# Varying a minibinder against a Psoroptidia PDZ protein

A histidine in a loop of the target was the most distinctive residue of this site, a polar ring among largely hydrophobic side chains. The target was Multi PDZ domain protein 1-like protein from Psoroptidia, possibly a single domain of it.

Target sequence: MMVVMMMMMMMILEQNSTKIIELYKGPNGFGFSIVGGYESMHGNLPICVSKIIPNGSASIDGRLQKGDILLTVNGIDLNGLTHDEVVDILKNIDGECQLLILNGR

Starting 72-residue minibinder: ESEEELKEKVKFFKEFLEANGLKVEVIKKDGVYTIYVRSKDPKIAEIIEYLFIMLFLLDDPNNKKVKLIIKQ

This is the structural model for those sequences.
């Protein structure tokens, strides 16, 4: 099982299984939560989707999933940003955000 | 998550990484497990980071008892 998980992660990272999705800001934001970030309490980690909020914009769209890695938001490279910096970027977007994500599709 | 479940996850993560040829050290201090992994390859480091997130953080995003440090 773990060898298969490692192989799946390598396939995701090496085969450019990236996609661009557009989400529209709803009353409670874009409808997802994140973990990770530079110098997080758990170490230096990528920004990863930890939860899809039921009935929020991400849930209704259906393309974003728990476990997806966020690479850019509106073209802004998230590498090296803290968790709070990424949250602030998302909070300050009005209307549409364009997410570049890394997932298995 | 109980302390016993966390301890077992940390042991599993360490053993898994060592079985894949990585050097791993775990230090527990003040109730926090710090997992040190040596890796010179950035692509391997990204895999380790994602595995850490999947195992410890996706279902417990506020887990304050575990930390990952990757050293070159």

All structures and binding outcomes here came from computation, and none was measured. Each variant was made from, and compared with, the best design so far, called the parent.

## 1. L58A and V66L

Against the target, the L58A and V66L variant was predicted to perform worse than the parent. Binder Leu58, in a loop, had rested on target Lys66, whereas alanine only grazed Lys66 and Ser50. Binder strand position 66 stayed marginal with either side chain. Lost packing was a plausible cause, though neither replacement was isolated.

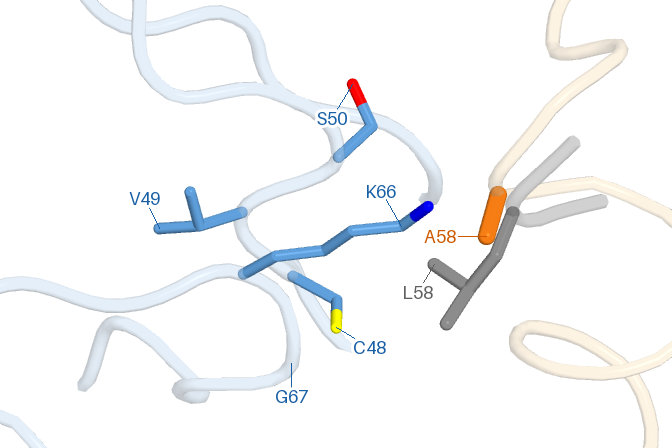
L58A near target Ser50, Lys66 and Gly67, with the old side chain gray, the new one orange and target residues blue. Each close-up shows one of several predicted models, with close polar atoms joined by dashes; only those that persist from model to model count as bonds in the text.

## 2. F52Y and L68K

Adopting F52Y and L68K was expected to leave the parent much the better binder. In the binder's second helix, Phe52 had lain against target His42 and Leu45, while strand residue Leu68 had shared a backbone hydrogen bond with His42. The variant had no reliable docked structure, and the two effects could not be separated.

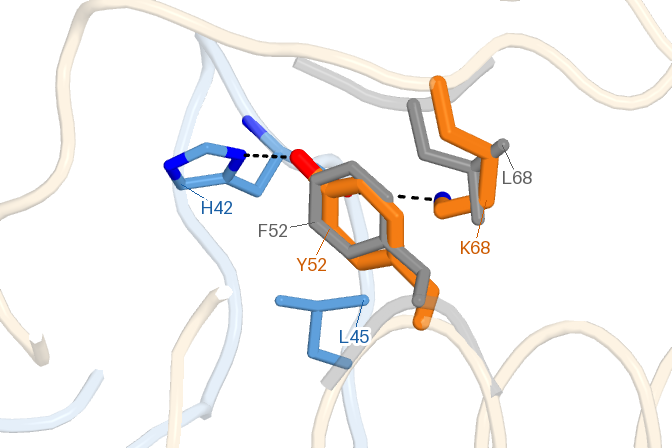
F52Y and L68K with target His42 and Leu45.

## 3. L57D

Taken on its own, L57D appeared to disfavor binding strongly in the model. Binder Leu57, on the second helix, had leaned on target His42, and with aspartate the binder found no convincing placement. A short, charged side chain probably covered the ring poorly and was costly to remove from water.

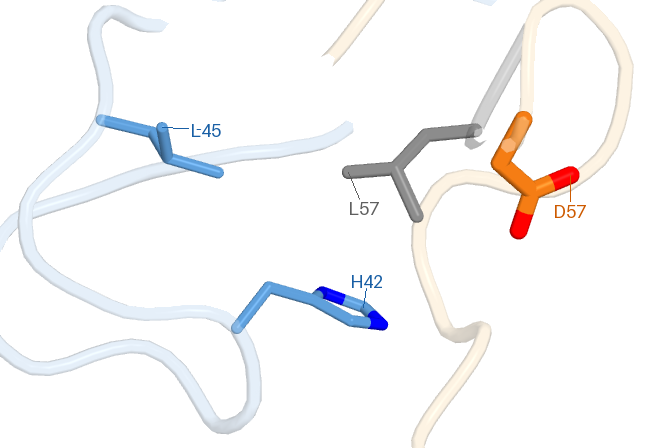
L57D laid onto the parent's pose, with target His42 and Leu45.

## 4. F16Y

Versus the parent, the F16Y variant was predicted to be about as good a binder. Phe16, on the binder's first helix, had contacted target Met2 and Met6, whereas tyrosine merely brushed Met5. That particular packing seemed dispensable, and the parent was kept.

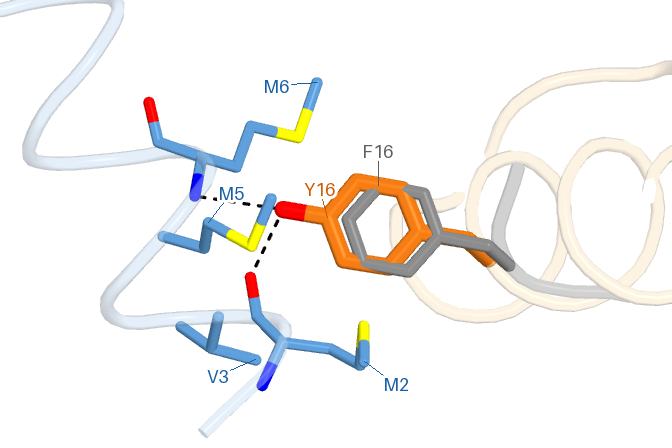
F16Y near target Met2, Met5 and Met6.

## 5. N20D

The N20D variant performed on par with the parent in the prediction and was not kept. Asparagine and aspartate both met target Met6 from the binder's first helix. Their similar shapes, and perhaps access to water, could explain why the charge was tolerated.

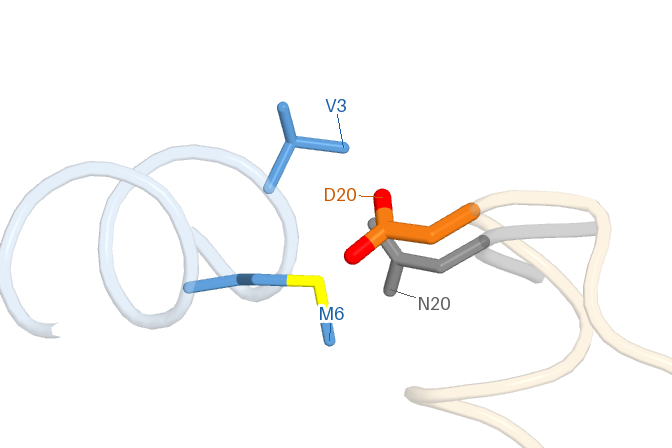
N20D beside target Val3 and Met6.

## 6. E49Q

With E49Q, the parent was predicted to be outperformed. Binder Glu49, on the second helix, had packed against target Leu45 and Pro46. Glutamine preserved those contacts and added a hydrogen bond to the backbone of target Asn44. Its amide can donate a hydrogen bond, which a charged carboxylate cannot, and this likely helped. The variant became the parent.

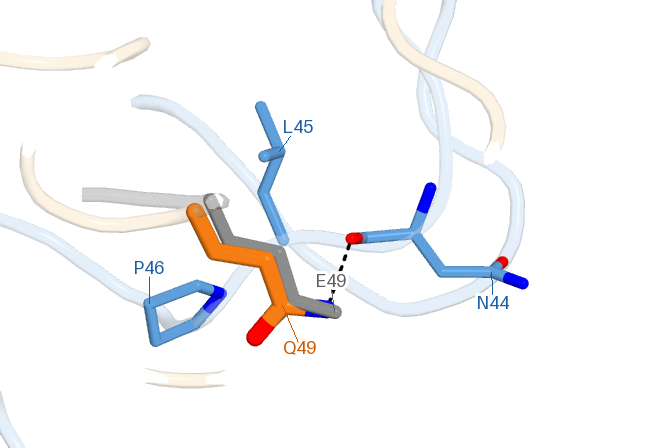
E49Q with target Asn44, Leu45 and Pro46.

## 7. Q49L

By itself, Q49L appeared to weaken predicted binding sharply. Leucine could not reproduce the bond from binder Gln49 to target Asn44, and no dependable complex emerged. Glutamate had docked without that bond, so leucine's branched shape or lack of polarity probably mattered too.

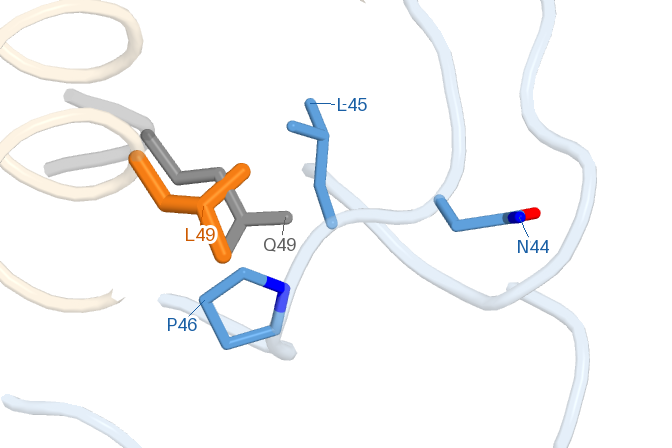
Q49L with target Asn44, Leu45 and Pro46.

## 8. L68K

Compared with the parent, the L68K variant was probably a far weaker binder, as modelled. Binder Leu68 had bonded to target His42 through its backbone, and with lysine the docking became uncertain. Since lysine has the same backbone groups, the leucine side chain presumably helped hold the strand in position. This replacement could also have sufficed to explain variant 2.

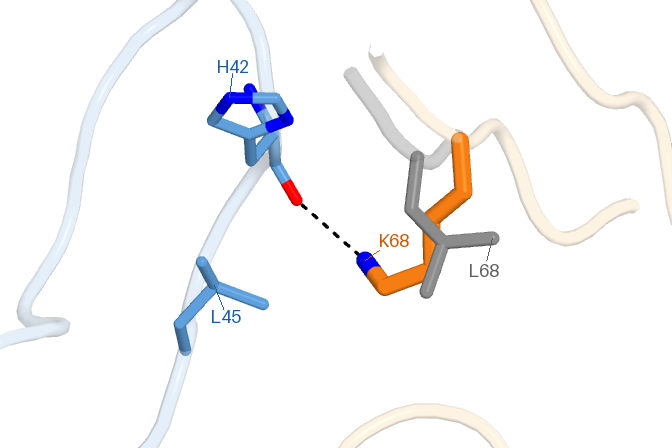
L68K near target His42 and Leu45.

## 9. F52Y and K67R

The F52Y and K67R variant was predicted to perform far worse than the parent. Binder Tyr52 retained the packing on target His42 and Leu45 and hydrogen-bonded to His42, as did the backbone of binder Val66. On the binder's strand, Lys67 had rested on His42, while arginine only skimmed it and target Met41. Extra hydrogen bonds thus did not ensure a better design, and the contacts gave no clear explanation.

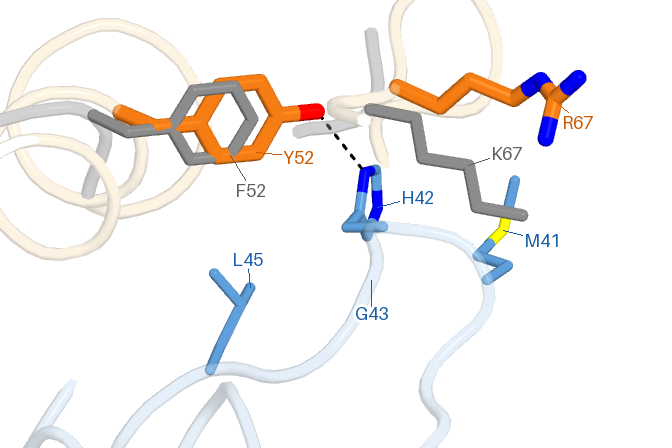
F52Y and K67R with target Met41, His42 and Leu45.

## 10. L58S

Had L58S gone ahead, the parent would have been by far the better predicted binder. Binder Leu58 had packed on target Lys66 and Gly67, with a backbone hydrogen bond to Lys66. Serine left the complex without a trustworthy arrangement. Together with variant 1, this suggested a need for hydrophobic bulk here.

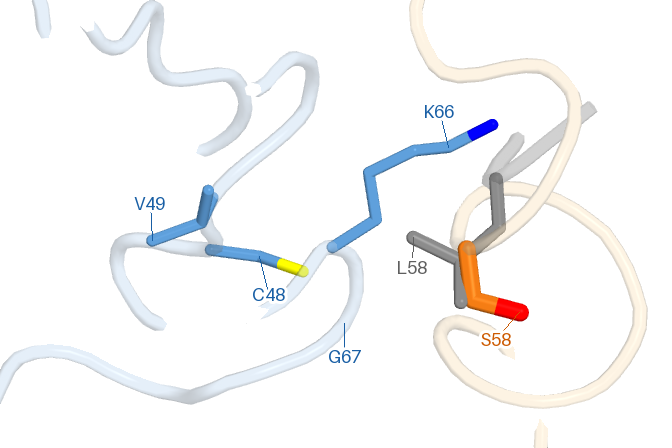
L58S near target Lys66 and Gly67.

## 11. F52M and I53L

Taken together, F52M and I53L appeared to disfavor modelled binding. Binder Met52 still reached target Leu45 but lost His42, which the flat phenylalanine ring had covered. Next along the helix, Leu53 kept isoleucine's contacts with target Leu45, Pro46 and Cys48. Binder Tyr50 also lost its hydrogen bond to the backbone of target Gly67. Either loss might have contributed.

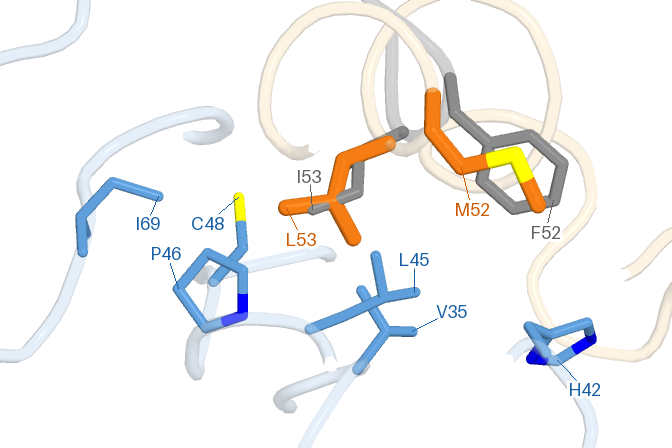
F52M and I53L with target His42, Leu45, Pro46 and Cys48.

## 12. D59F

Versus the parent, the D59F variant was predicted to be much the weaker binder. Asp59, in a binder loop, had formed a salt bridge with target Lys66. Phenylalanine lay against that lysine but could not pair with its charge, and the bond from binder Tyr50 to target Gly67 disappeared. Packing seemed a poor substitute for the ion pair.

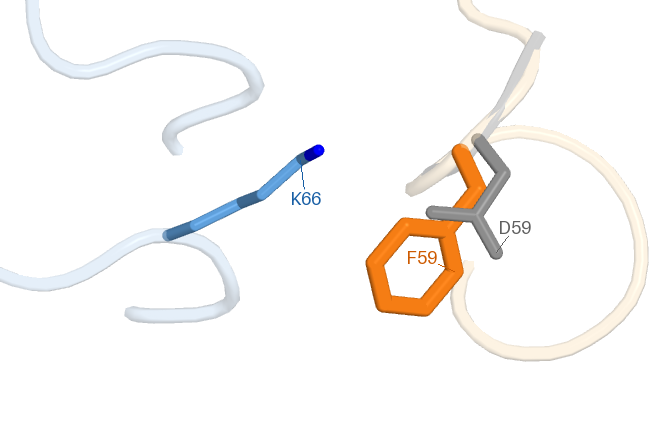
D59F beside target Lys66.

## 13. I47F

Against the target, the I47F variant was modelled as roughly level with the parent. Ile47, on the binder's second helix, had no persistent target contact in this parent, whereas phenylalanine reached target Met6, Met10 and Leu13. More hydrophobic contact with that helix brought no evident gain, so isoleucine stayed.

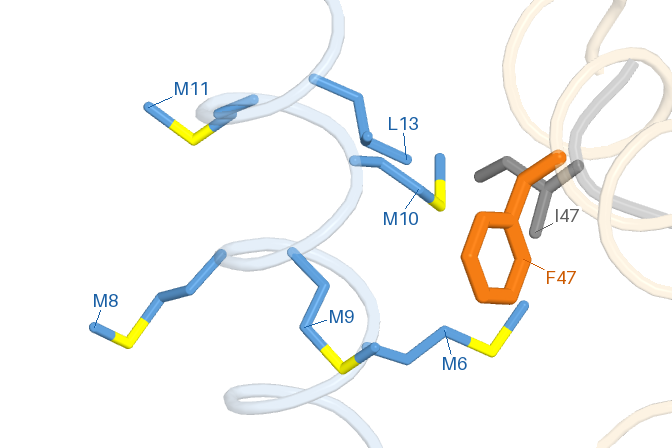
I47F near target Met6, Met10 and Leu13.

## 14. N20T and I53L

Accepting N20T and I53L was expected to leave the parent well ahead. Binder Asn20 had touched target Val3 in this parent, while threonine made no lasting contact. Binder Leu53 again met target Leu45, Pro46 and Cys48, and binder Leu57 gained target Val35. These shifts did not explain so large a drop. Both variants carrying I53L had fallen behind, but it was never tested alone.

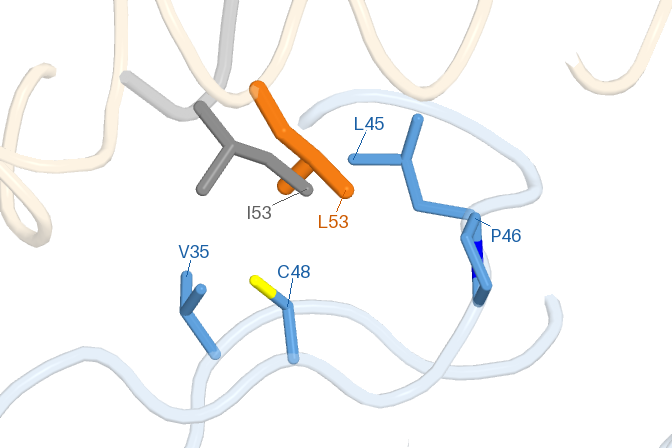
I53L with target Val35, Leu45, Pro46 and Cys48.

## 15. V66I and K67R

As a pair, V66I and K67R appeared to favor binding in the model, and both were carried forward. Binder Ile66 lightly touched target Met41 and His42, where valine had grazed only His42. Binder Arg67 rested on His42, as lysine had. So little changed that the gain remained unexplained, although isoleucine suits strands well. Arginine's presence here pointed toward F52Y, or its combination with K67R, as the trouble in variant 9.

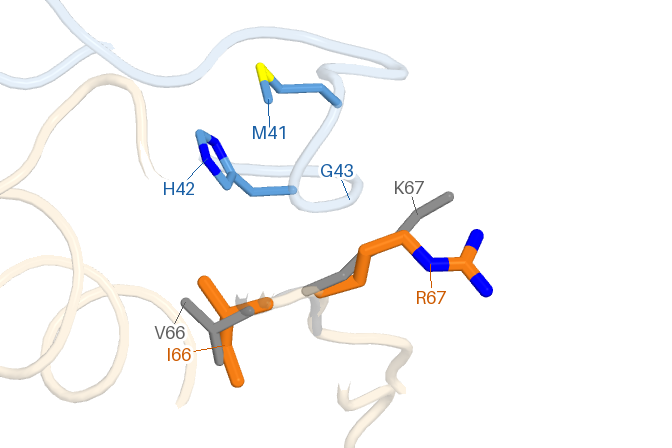
V66I and K67R near target Met41 and His42.

## 16. D59Y and K64L

Relative to the parent, the D59Y and K64L variant was probably a far weaker binder by prediction. Binder Tyr59 traded the salt bridge with target Lys66 for packing. In the binder's loop, Leu64 scarcely reached target Met41, which lysine had contacted, while binder Met54 gained target Gly67. The echo of D59F implicated the lost charge pair, though K64L might have contributed.

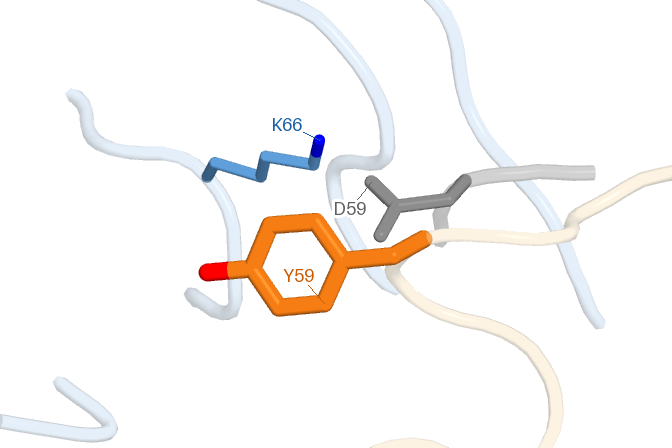
D59Y beside target Lys66.

## 17. R67M

The R67M variant was predicted to perform worse than the parent. Binder Met67 lay against target His42 just as arginine had, so the contacts did not account for the decline. Lysine had also served here, hinting that a positive or water-compatible tip suited this strand position.

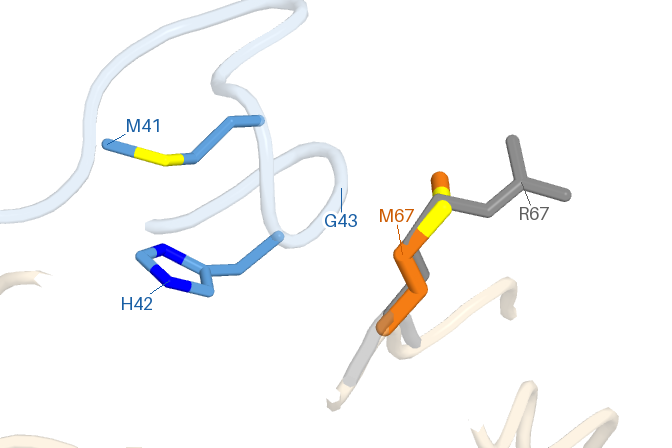
R67M near target Met41, His42 and Gly43.

## 18. F16Y and Y50G

With F16Y and Y50G, the parent was expected to remain much the stronger binder. Binder Tyr16 added target Met9 to phenylalanine's contact with Met5. Binder Tyr50 had packed on target Ile69 and Gly104 and hydrogen-bonded to the backbones of Gly67 and Gly104, and glycine lost all of this. Because F16Y had been neutral in an earlier parent, Y50G was the likelier cause, perhaps also by loosening the second helix.

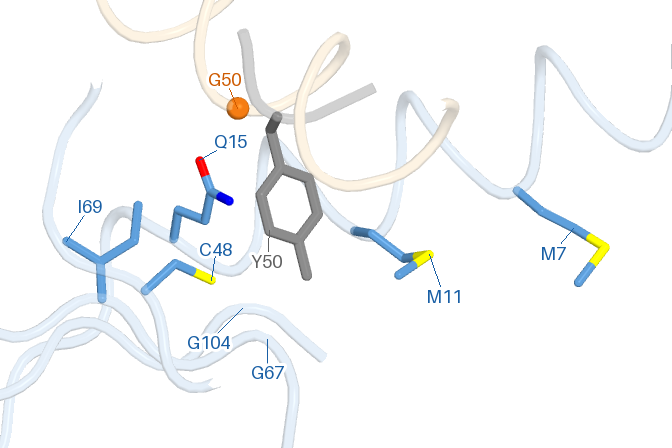
Y50G near target Gly67, Ile69 and Gly104.

## 19. E46F

Taken alone, E46F appeared to favor predicted binding and was kept. Glu46, on the binder's second helix, had made no stable target contact. Phenylalanine settled against target Pro46 and Leu102, where its ring probably covered nonpolar surface that had little to offer a carboxylate.

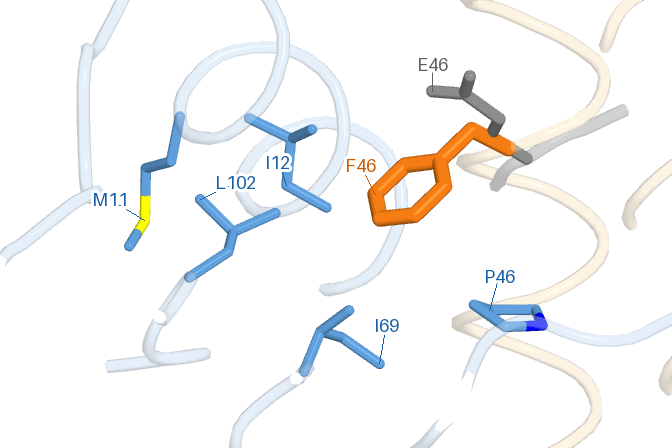
E46F with target Pro46, Ile69 and Leu102.

## The resulting design

The best design overall was variant 19, carrying E46F, E49Q, V66I and K67R. It was predicted to bind far better than the start, with a confidently modelled interface.

Final sequence: ESEEELKEKVKFFKEFLEANGLKVEVIKKDGVYTIYVRSKDPKIAFIIQYLFIMLFLLDDPNNKKIRLIIKQ

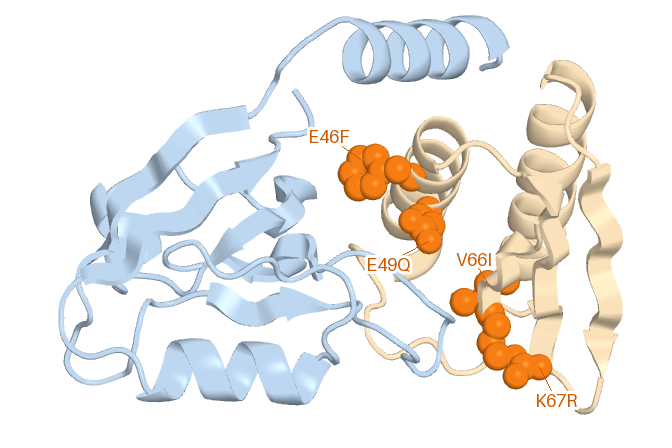
The whole final complex, with the target pale blue, the binder pale orange and side chains that differ from the start as orange spheres.

## What this target wants from a binder

The predictions favored surrounding target His42 with binder Phe52, Leu57 and a long basic residue at 67, while Asn63 and Leu68 supplied backbone hydrogen bonds. Along the same target loop, they favored a hydrogen-bonding glutamine at binder position 49 for Asn44, isoleucine at 53 against Leu45, Pro46 and Cys48, and an aromatic ring at 46 over Pro46 and Leu102.

Target Lys66 was best served by a bulky hydrophobic residue at binder position 58 and an acid at 59. Binder Tyr50 also seemed important, ending against target Ile12 and Ile69, although its earlier hydrogen bonds were not seen in the final model. Binder positions 16, 20 and 47, facing the methionine-rich helix, each tolerated a replacement without gain.

The predictions argued against aspartate at binder position 57, lysine at 68, leucine at 49, methionine at 67, small residues at 58 and aromatics at 59. Glycine at 50 and replacements at 52 and 53 also looked unfavorable, though they were tested only in combination.